# Editing a minibinder against gluconokinase

The target is gluconokinase from Robiginitomaculaceae: MSAGSSYEMIMLDGHIIIMGVSGCGKSTVGKMLAEHLGRPFLEGDDFHPAENVSKMASGQALTNQDREAWIKALCHSANESQLSIIACSALNATVRNWLGAGLEKSVSYIWLKGSETLLAKRLATRSNHFFSPSLLASQFAALDPQEDAIAVSVNQPVEAIIAEILSALDDE

The starting binder: ELEEALQKLTPEQREEFYEVVATIDDYQSPGERAAERELGRPVEPGPNALEIIMSYMGPAARAFFLEQIERLRELLELMQ

Predicted complex (target, then binder):
């Protein structure tokens, strides 16, 4: 393919990782984006090996080796598929490094900005006395898991989220 | 500034902060998804959300999850 032609739009058709705190809408956004682009959707949590699921159920910490096995399984599935939209929290830079190394095609990260507020609100409980709600919100607002991620606010209708993502990807 | 708060942690503590946050999110994801299926809507943010999510955990998983929550609290205090 020649550089500087219409194939640059196709080259920007790498995998897309939708990041955010659990329950923030990653799967909803990811499914809608995948439908819009005519691409597969992969739910990252579905790729945990059975051993990881068992460890968590029994109250054991996942090791980096365990998380690497998870990401390898996810990447294997994505590499056998068309370019995919992937819902994965990827809040840990090590996880993102494994995604980048394991996926054969390029990766774009979408951060659902504001999802950290869900985590802060879940942790802010009157019976827990250990957390100040304003301190949690302030500290979690600094949570930016990927410096070059495209940040899109969750505080808008899902259709507007999709439009903003599509616009940002087209500008690449 | 917010970036200055993270710099109050040692490099090992900063790595632990991100690990603990990721672990908390990993542990709550199945419970949040199960609760959403039963409620027909996402679990609403707030103090009751954590109890709802933990109700889908067994005692060992819940105990470990609460340990991670306490560790996060300690790290946040170091960042103030």
């Amino acid at each position: 393919m020649s550089a500087g032609s219409s194939y640059e739009m196709i080259m920007l058709d790498g995998h897309i990782i939708i990041m955010g705190v659990s329950g923030c809408g990653k799967s909803t956004v990811g499914k809608m984006l995948a439908e819009h682009l005519g691409r597969p959707f992969l739910e990252g949590d579905d790729f945990h090996p059975a051993e990881n699921v068992s460890k968590m159920a029994s109250g054991q910490a996942l090791t980096n080796q365990d998380r690497e096995a998870w990401i390898k399984a996810l990447c294997h599935s994505a590499n056998e598929s068309q370019l995919s939209i992937i819902a994965c929290s990827a809040l840990n830079a090590t996880v993102r490094n494994w995604l980048g190394a394991g996926l054969e095609k390029s990766v774009s990260y979408i951060w659902l900005k504001g999802s950290e507020t869900l985590l802060a609100k879940r942790l802010a409980t009157r019976s827990n006395h250990f957390f100040s709600p304003s301190l949690l919100a302030s500290q979690f607002a600094a949570l930016d898991p990927q410096e070059d991620a495209i940040a899109v606010s969750v505080n808008q209708p899902v259709e507007a989220i999709i439009a903003e993502i599509l616009s940002a990807l087209d500008d690449e | 500034e917010l970036e200055e708060a993270l710099q109050k942690l040692t490099p090992e503590q900063r790595e632990e902060f991100y690990e603990v946050v990721a672990t908390i999110d990993d542990y709550q994801s199945p419970g949040e998804r199960a609760a959403e299926r039963e409620l027909g809507r996402p679990v609403e943010p707030g103090p009751n959300a954590l109890e709802i999510i933990m109700s889908y955990m067994g005692p060992a998983a819940r105990a470990f999850f609460l340990e991670q929550i306490e560790r996060l609290r300690e790290l946040l205090e170091l960042m103030q």

Every structure and outcome here is a computed prediction, and no affinity has been measured.

1. The first candidate makes the edit F64Q in the starting design, which is the parent (the best design so far). Phe64, in the binder's fourth helix, rests against Gly59 and Ala61 in a target loop. Predicted affinity is lower, and the parent stays. The candidate cannot be placed on the target with confidence, so the contacts of Gln64 are unknown. A broad aromatic ring probably covers these small residues better than a flexible, polar side chain can.

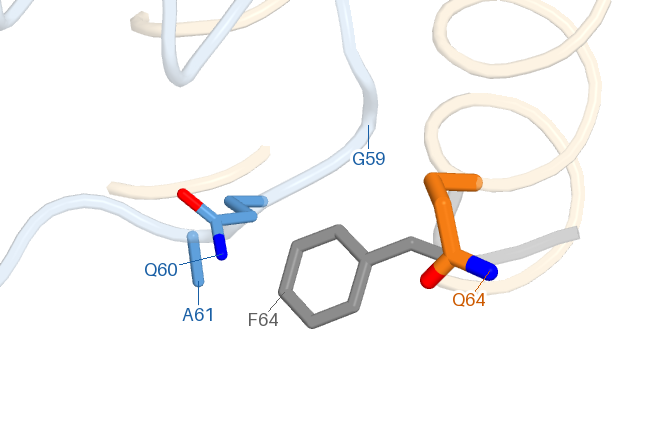
F64Q beside Gly59, Gln60 and Ala61, with the old side chain in gray, the new one in orange and the target's residues in blue. Only one of the repeated predictions is pictured each time, with dashes for its possible hydrogen bonds; some don't hold up in repeat predictions, and the text doesn't count them.

2. G58P changes a glycine in the loop before the binder's fourth helix, where it has no consistent contact with the target. Predicted affinity is much higher, and this candidate becomes the parent. Pro58 lies against the target's Ala57. Elsewhere, binder Asp25 gains a hydrogen bond to target Ser89, and binder Glu32 gains one to the backbone of target Gly23. Glycine allows many backbone shapes and proline few, so the edit may steady the loop as well as adding nonpolar contact.

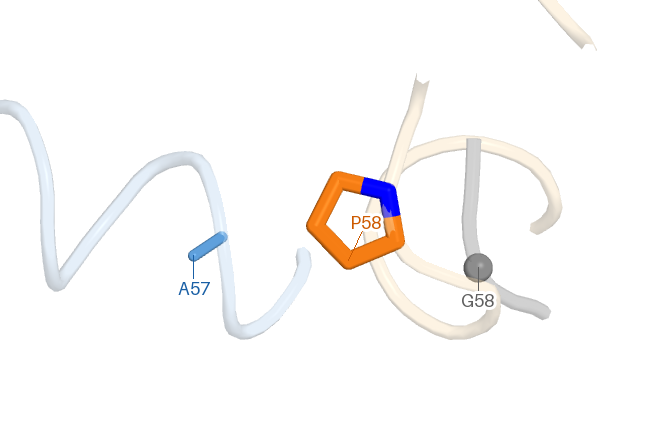
G58P next to the target's Ala57.

3. P30F and N48G come together. Pro30, in the binder's second helix, touches the target's Asp45, while Asn48 is a loop residue with no regular partner on the target. The pair gives higher predicted affinity, and both edits are carried forward. The binder settles into a different position, with Phe30 against target Met56 and Ala57 and binder Tyr27 newly leaning on target Gln60. Gly48 stays clear of the target. An aromatic ring suits a methionine and alanine surface, but glycine could also ease the loop's turn, and neither edit can be credited alone.

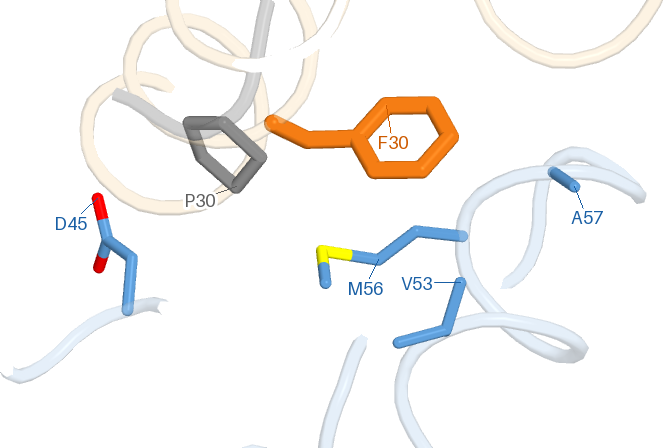
P30F with the target's Asp45, Val53, Met56 and Ala57.

4. P45A replaces a binder loop proline that, in this parent, only grazes the target's Gly23. Predicted affinity is essentially unchanged, and the edit is not kept. Ala45 brushes Gly23 just as lightly. In this arrangement, the proline ring seems to supply little that alanine cannot.

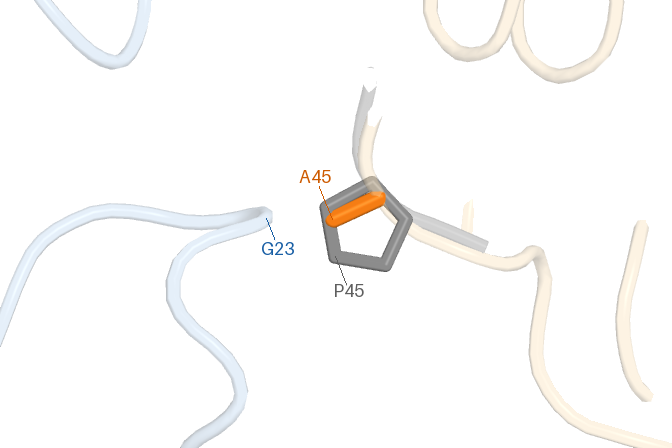
P45A near the target's Gly23.

5. M54E falls in the binder's third helix, where Met54 has no lasting contact with the target. Predicted affinity rises, making this the new parent. Glu54 forms a salt bridge with the target's Arg122, and the binder repositions: its Pro45 now meets target Cys24 and its Ile53 meets target Ser22, while its Asp25 gives up hydrogen bonding to Ser22. Pairing an acid with the arginine is the likely benefit, though the rearranged contacts may share in it.

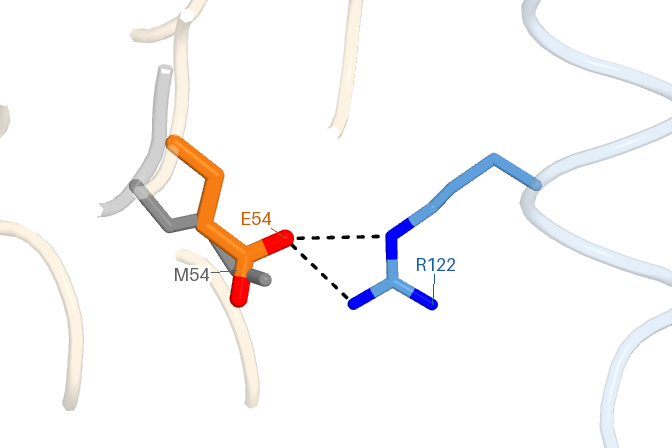
M54E and the target's Arg122.

6. This candidate combines Y18H and E77F. Tyr18, in the binder's second helix, does not reliably touch the target in this parent, and Glu77, in the fourth, lies against target Phe131. Predicted affinity stays about level, so neither edit is carried forward. His18 also finds no partner, and Phe77 only skims the target's Asn128 and Phe131. Neighboring aromatic rings help most when they fit closely, which these apparently do not, although opposing effects of the two edits cannot be excluded.

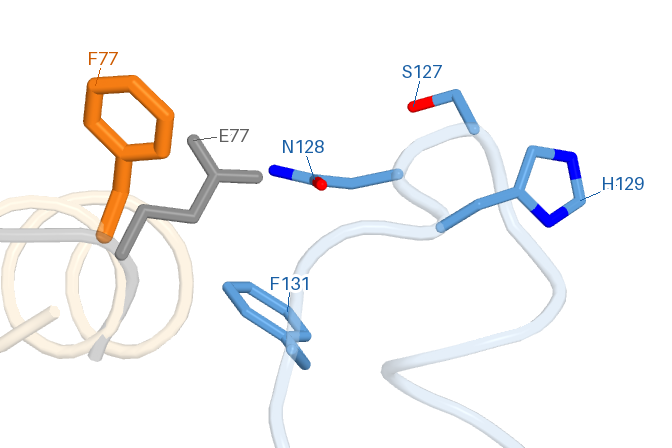
E77F beside the target's Ser127, Asn128, His129 and Phe131.

7. S29A removes a hydroxyl from the binder's second helix. Ser29 hydrogen-bonds to the target's Ser22 through both its side chain and its backbone. There is little change in predicted affinity, and the parent stands. Ala29 keeps the backbone bond and touches target Asp45, while binder Arg33 trades its salt bridge with Asp45 for one with Asp46. The hydroxyl appears dispensable, perhaps because the backbone bond survives and the new contact makes up the difference.

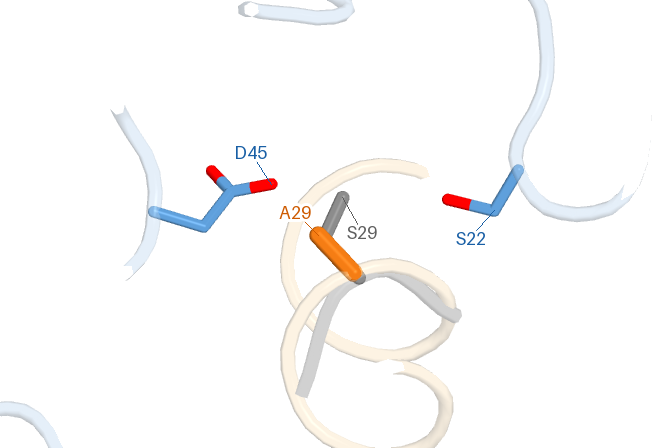
S29A with the target's Ser22 and Asp45.

8. L2M is paired with E36S. Leu2, in the binder's first helix, touches the target's Ser138, and Glu36, in the second, forms a salt bridge with target Lys31. Predicted affinity is about the same, and both edits are dropped. The binder sits differently, with Met2 against target Gln139 and Ser36 out of contact. Binder Arg33 moves from target Asp45 to Asp46, binder Arg37 also pairs with Asp46, and binder Pro42 reaches target Ser27. These gains may offset the lost bridge to Lys31.

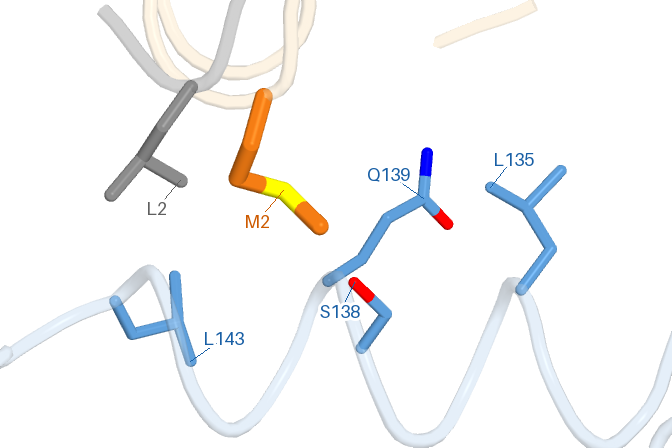
L2M among the target's Leu135, Ser138, Gln139 and Leu143.

9. R33E reverses a charge in the binder's second helix. Arg33 lies along the target's Glu43 and Asp45 and forms salt bridges with them. Predicted affinity falls, and the parent is retained. Glu33 ends up near target Asp46, acid facing acid. The edit probably costs twice, removing attraction to this negative patch and putting repulsion in its place.

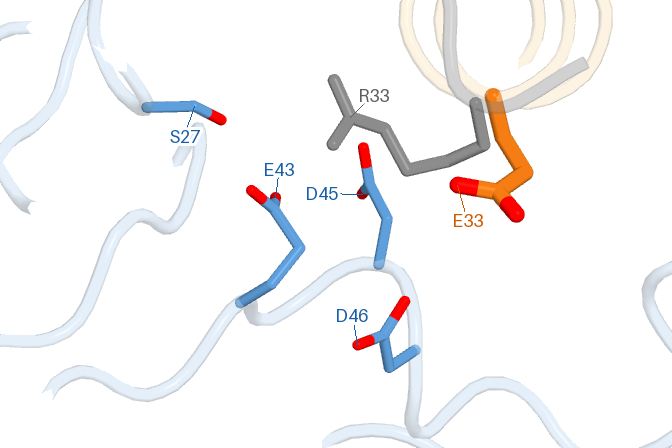
R33E with the target's Ser27, Glu43, Asp45 and Asp46.

10. L72F enlarges a residue in the binder's fourth helix that has no persistent target contact in this parent. Predicted affinity holds roughly steady, and the edit is left behind. Phe72 does reach the target's Leu136, a chemically suitable nonpolar partner. The contacts do not explain why this brings no gain.

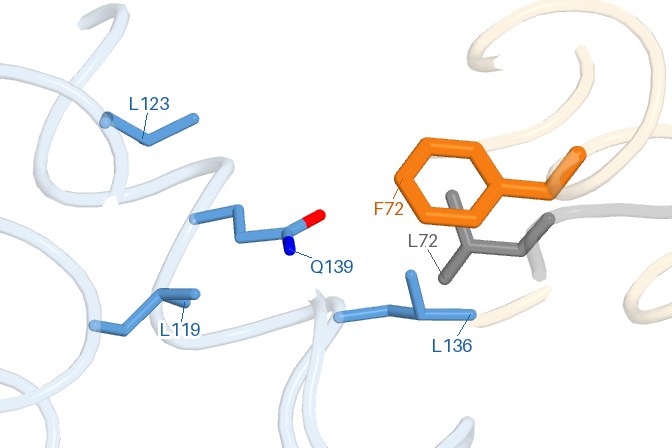
L72F near the target's Leu119, Leu123, Leu136 and Gln139.

11. E19A takes an acid out of the binder's second helix, where Glu19 forms a salt bridge with the target's Arg67. The candidate roughly matches the parent in predicted affinity and does not replace it. Ala19 no longer engages the target. Binder Asp26 also pairs with Arg67 in the parent, which may make Glu19 redundant.

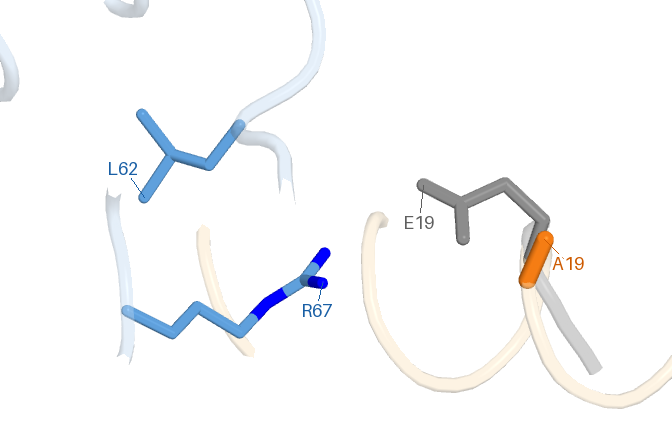
E19A with the target's Leu62 and Arg67.

12. D26S and R33V both remove charges from the binder's second helix. Asp26 touches the target's Leu62 and pairs with its Arg67, while Arg33 pairs with target Glu43 and Asp45. Predicted affinity is far lower, and the parent remains. Ser26 only brushes target Met56, and Val33 hardly reaches Asp45. Binder Asp25 and Gln28 gain contact with target Ser22, and binder Ser29 hydrogen-bonds to Asp45, but the binder's Pro45 and Ile53 come away from target Cys24 and Ser22. Losing salt bridges to separate charged patches is the likely cause. Candidate 9 supports a role for Arg33, but the damage cannot be divided between these edits.

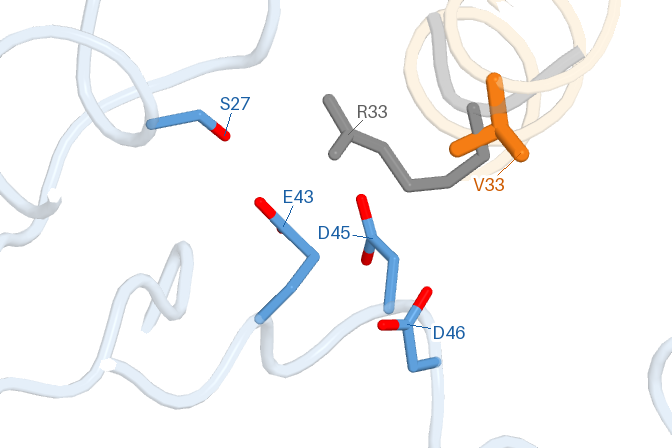
R33V with the target's Ser27, Glu43, Asp45 and Asp46.

13. A49D introduces an acid in the binder's third helix, where Ala49 makes only glancing contact with the target's Gly23. Predicted affinity drops, so the edit is discarded. Asp49 lies against target Arg122 and forms a salt bridge with it. Binder Asp25 regains hydrogen bonding to target Ser22, while the binder's Pro45 and Ile53 lose their hold on target Cys24 and Ser22. Since Glu54 already serves Arg122 in the parent, another acid may add too little to pay for the disturbed packing.

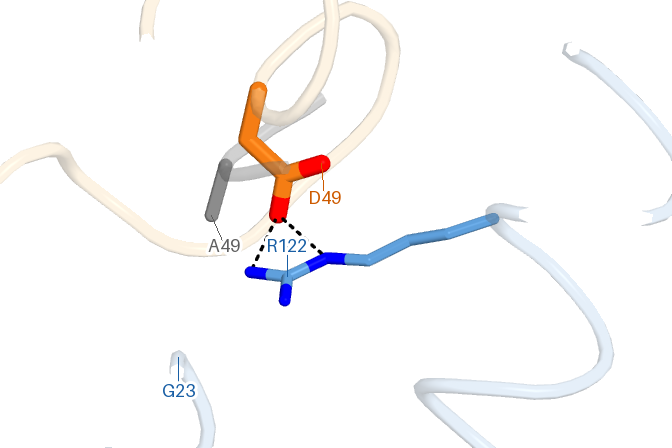
A49D beside the target's Gly23 and Arg122.

14. Y18K puts a positive charge in the binder's second helix, at the tyrosine that lacks a regular target partner. The result is lower predicted affinity, and the parent is kept. Lys18 touches target Leu143, and the binder moves. Its Asp25 again hydrogen-bonds to target Ser22, but its Ser29 loses the backbone bond to that residue, and the contacts of Pro45 with target Cys24 and Ile53 with Ser22 disappear. Histidine was tolerated here alongside E77F, so the trouble may be lysine's charge or reach, and the rearrangement that follows, more than the loss of tyrosine.

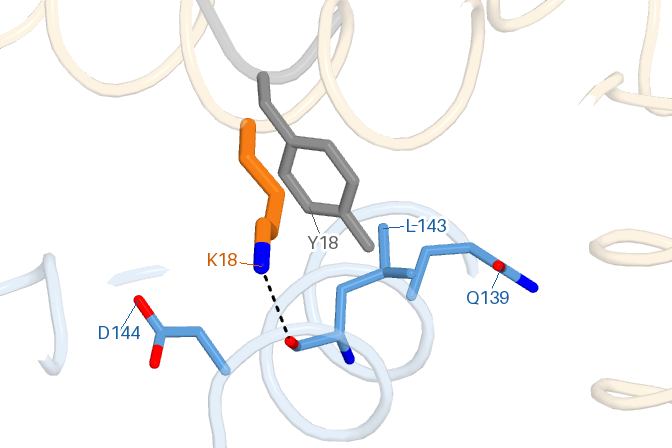
Y18K near the target's Gln139, Leu143 and Asp144.

15. L76K changes a leucine in the binder's fourth helix that nestles against the target's Phe131 and Leu136. Predicted affinity is comparable to the parent's, and the edit is not adopted. With the binder reseated, Lys76 runs along target Ser134 and Leu135 and hydrogen-bonds to Ser138. Binder Gln28 gains a hydrogen bond to target Gln139, and the binder's Pro47 and Ile69 reach target Arg122 and Phe130, respectively. Lysine's long hydrocarbon stem and polar tip seem to allow a different but similarly favorable fit.

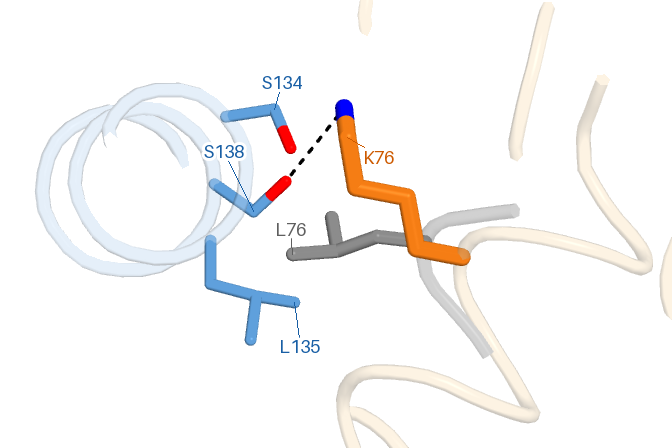
L76K with the target's Ser134, Leu135 and Ser138, the old binder overlaid on the new pose.

The best design overall is candidate 5, which carries G58P, P30F, N48G and M54E. Its predicted affinity is much higher than that of the starting binder, and its interface is modelled with confidence.

Its sequence: ELEEALQKLTPEQREEFYEVVATIDDYQSFGERAAERELGRPVEPGPGALEIIESYMPPAARAFFLEQIERLRELLELMQ

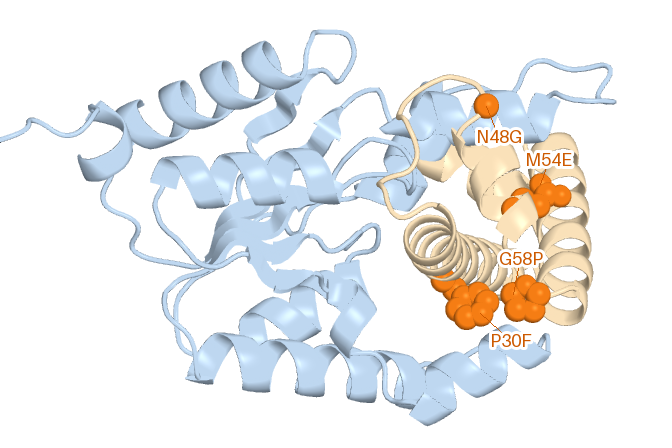
The whole final complex, with the target in pale blue, the binder in pale orange and the side chains that differ from the start as orange spheres.

The predictions favor a binder that covers the target's stretch from Met56 to Ala61 with rings. Proline at binder position 58, against Ala57, gives the clearest gain, and phenylalanine at 64 fares better than glutamine. Binder Tyr27 and Phe30 complete this cover, though Tyr27 is never edited and Phe30 is only introduced together with Gly48.

They also favor matched charges: arginine at binder position 33 for the target's Glu43 and Asp45, and glutamate at 54 for its Arg122. Binder Asp26, facing target Arg67, is worth keeping, although it is never tested alone. The binder's Glu19 and the hydroxyl of its Ser29 appear optional, and positions 72 and 76 accept the substitutions tried without benefit.

The changes to avoid, on these predictions, are an acid at binder position 33, the joint removal of the charges at 26 and 33, an extra acid at 49 and lysine at 18. The last three all coincide with lost packing against the target's Ser22 and Cys24, despite new hydrogen bonds nearby. This suggests preserving the fit against that loop, and judging any new contact by what it displaces.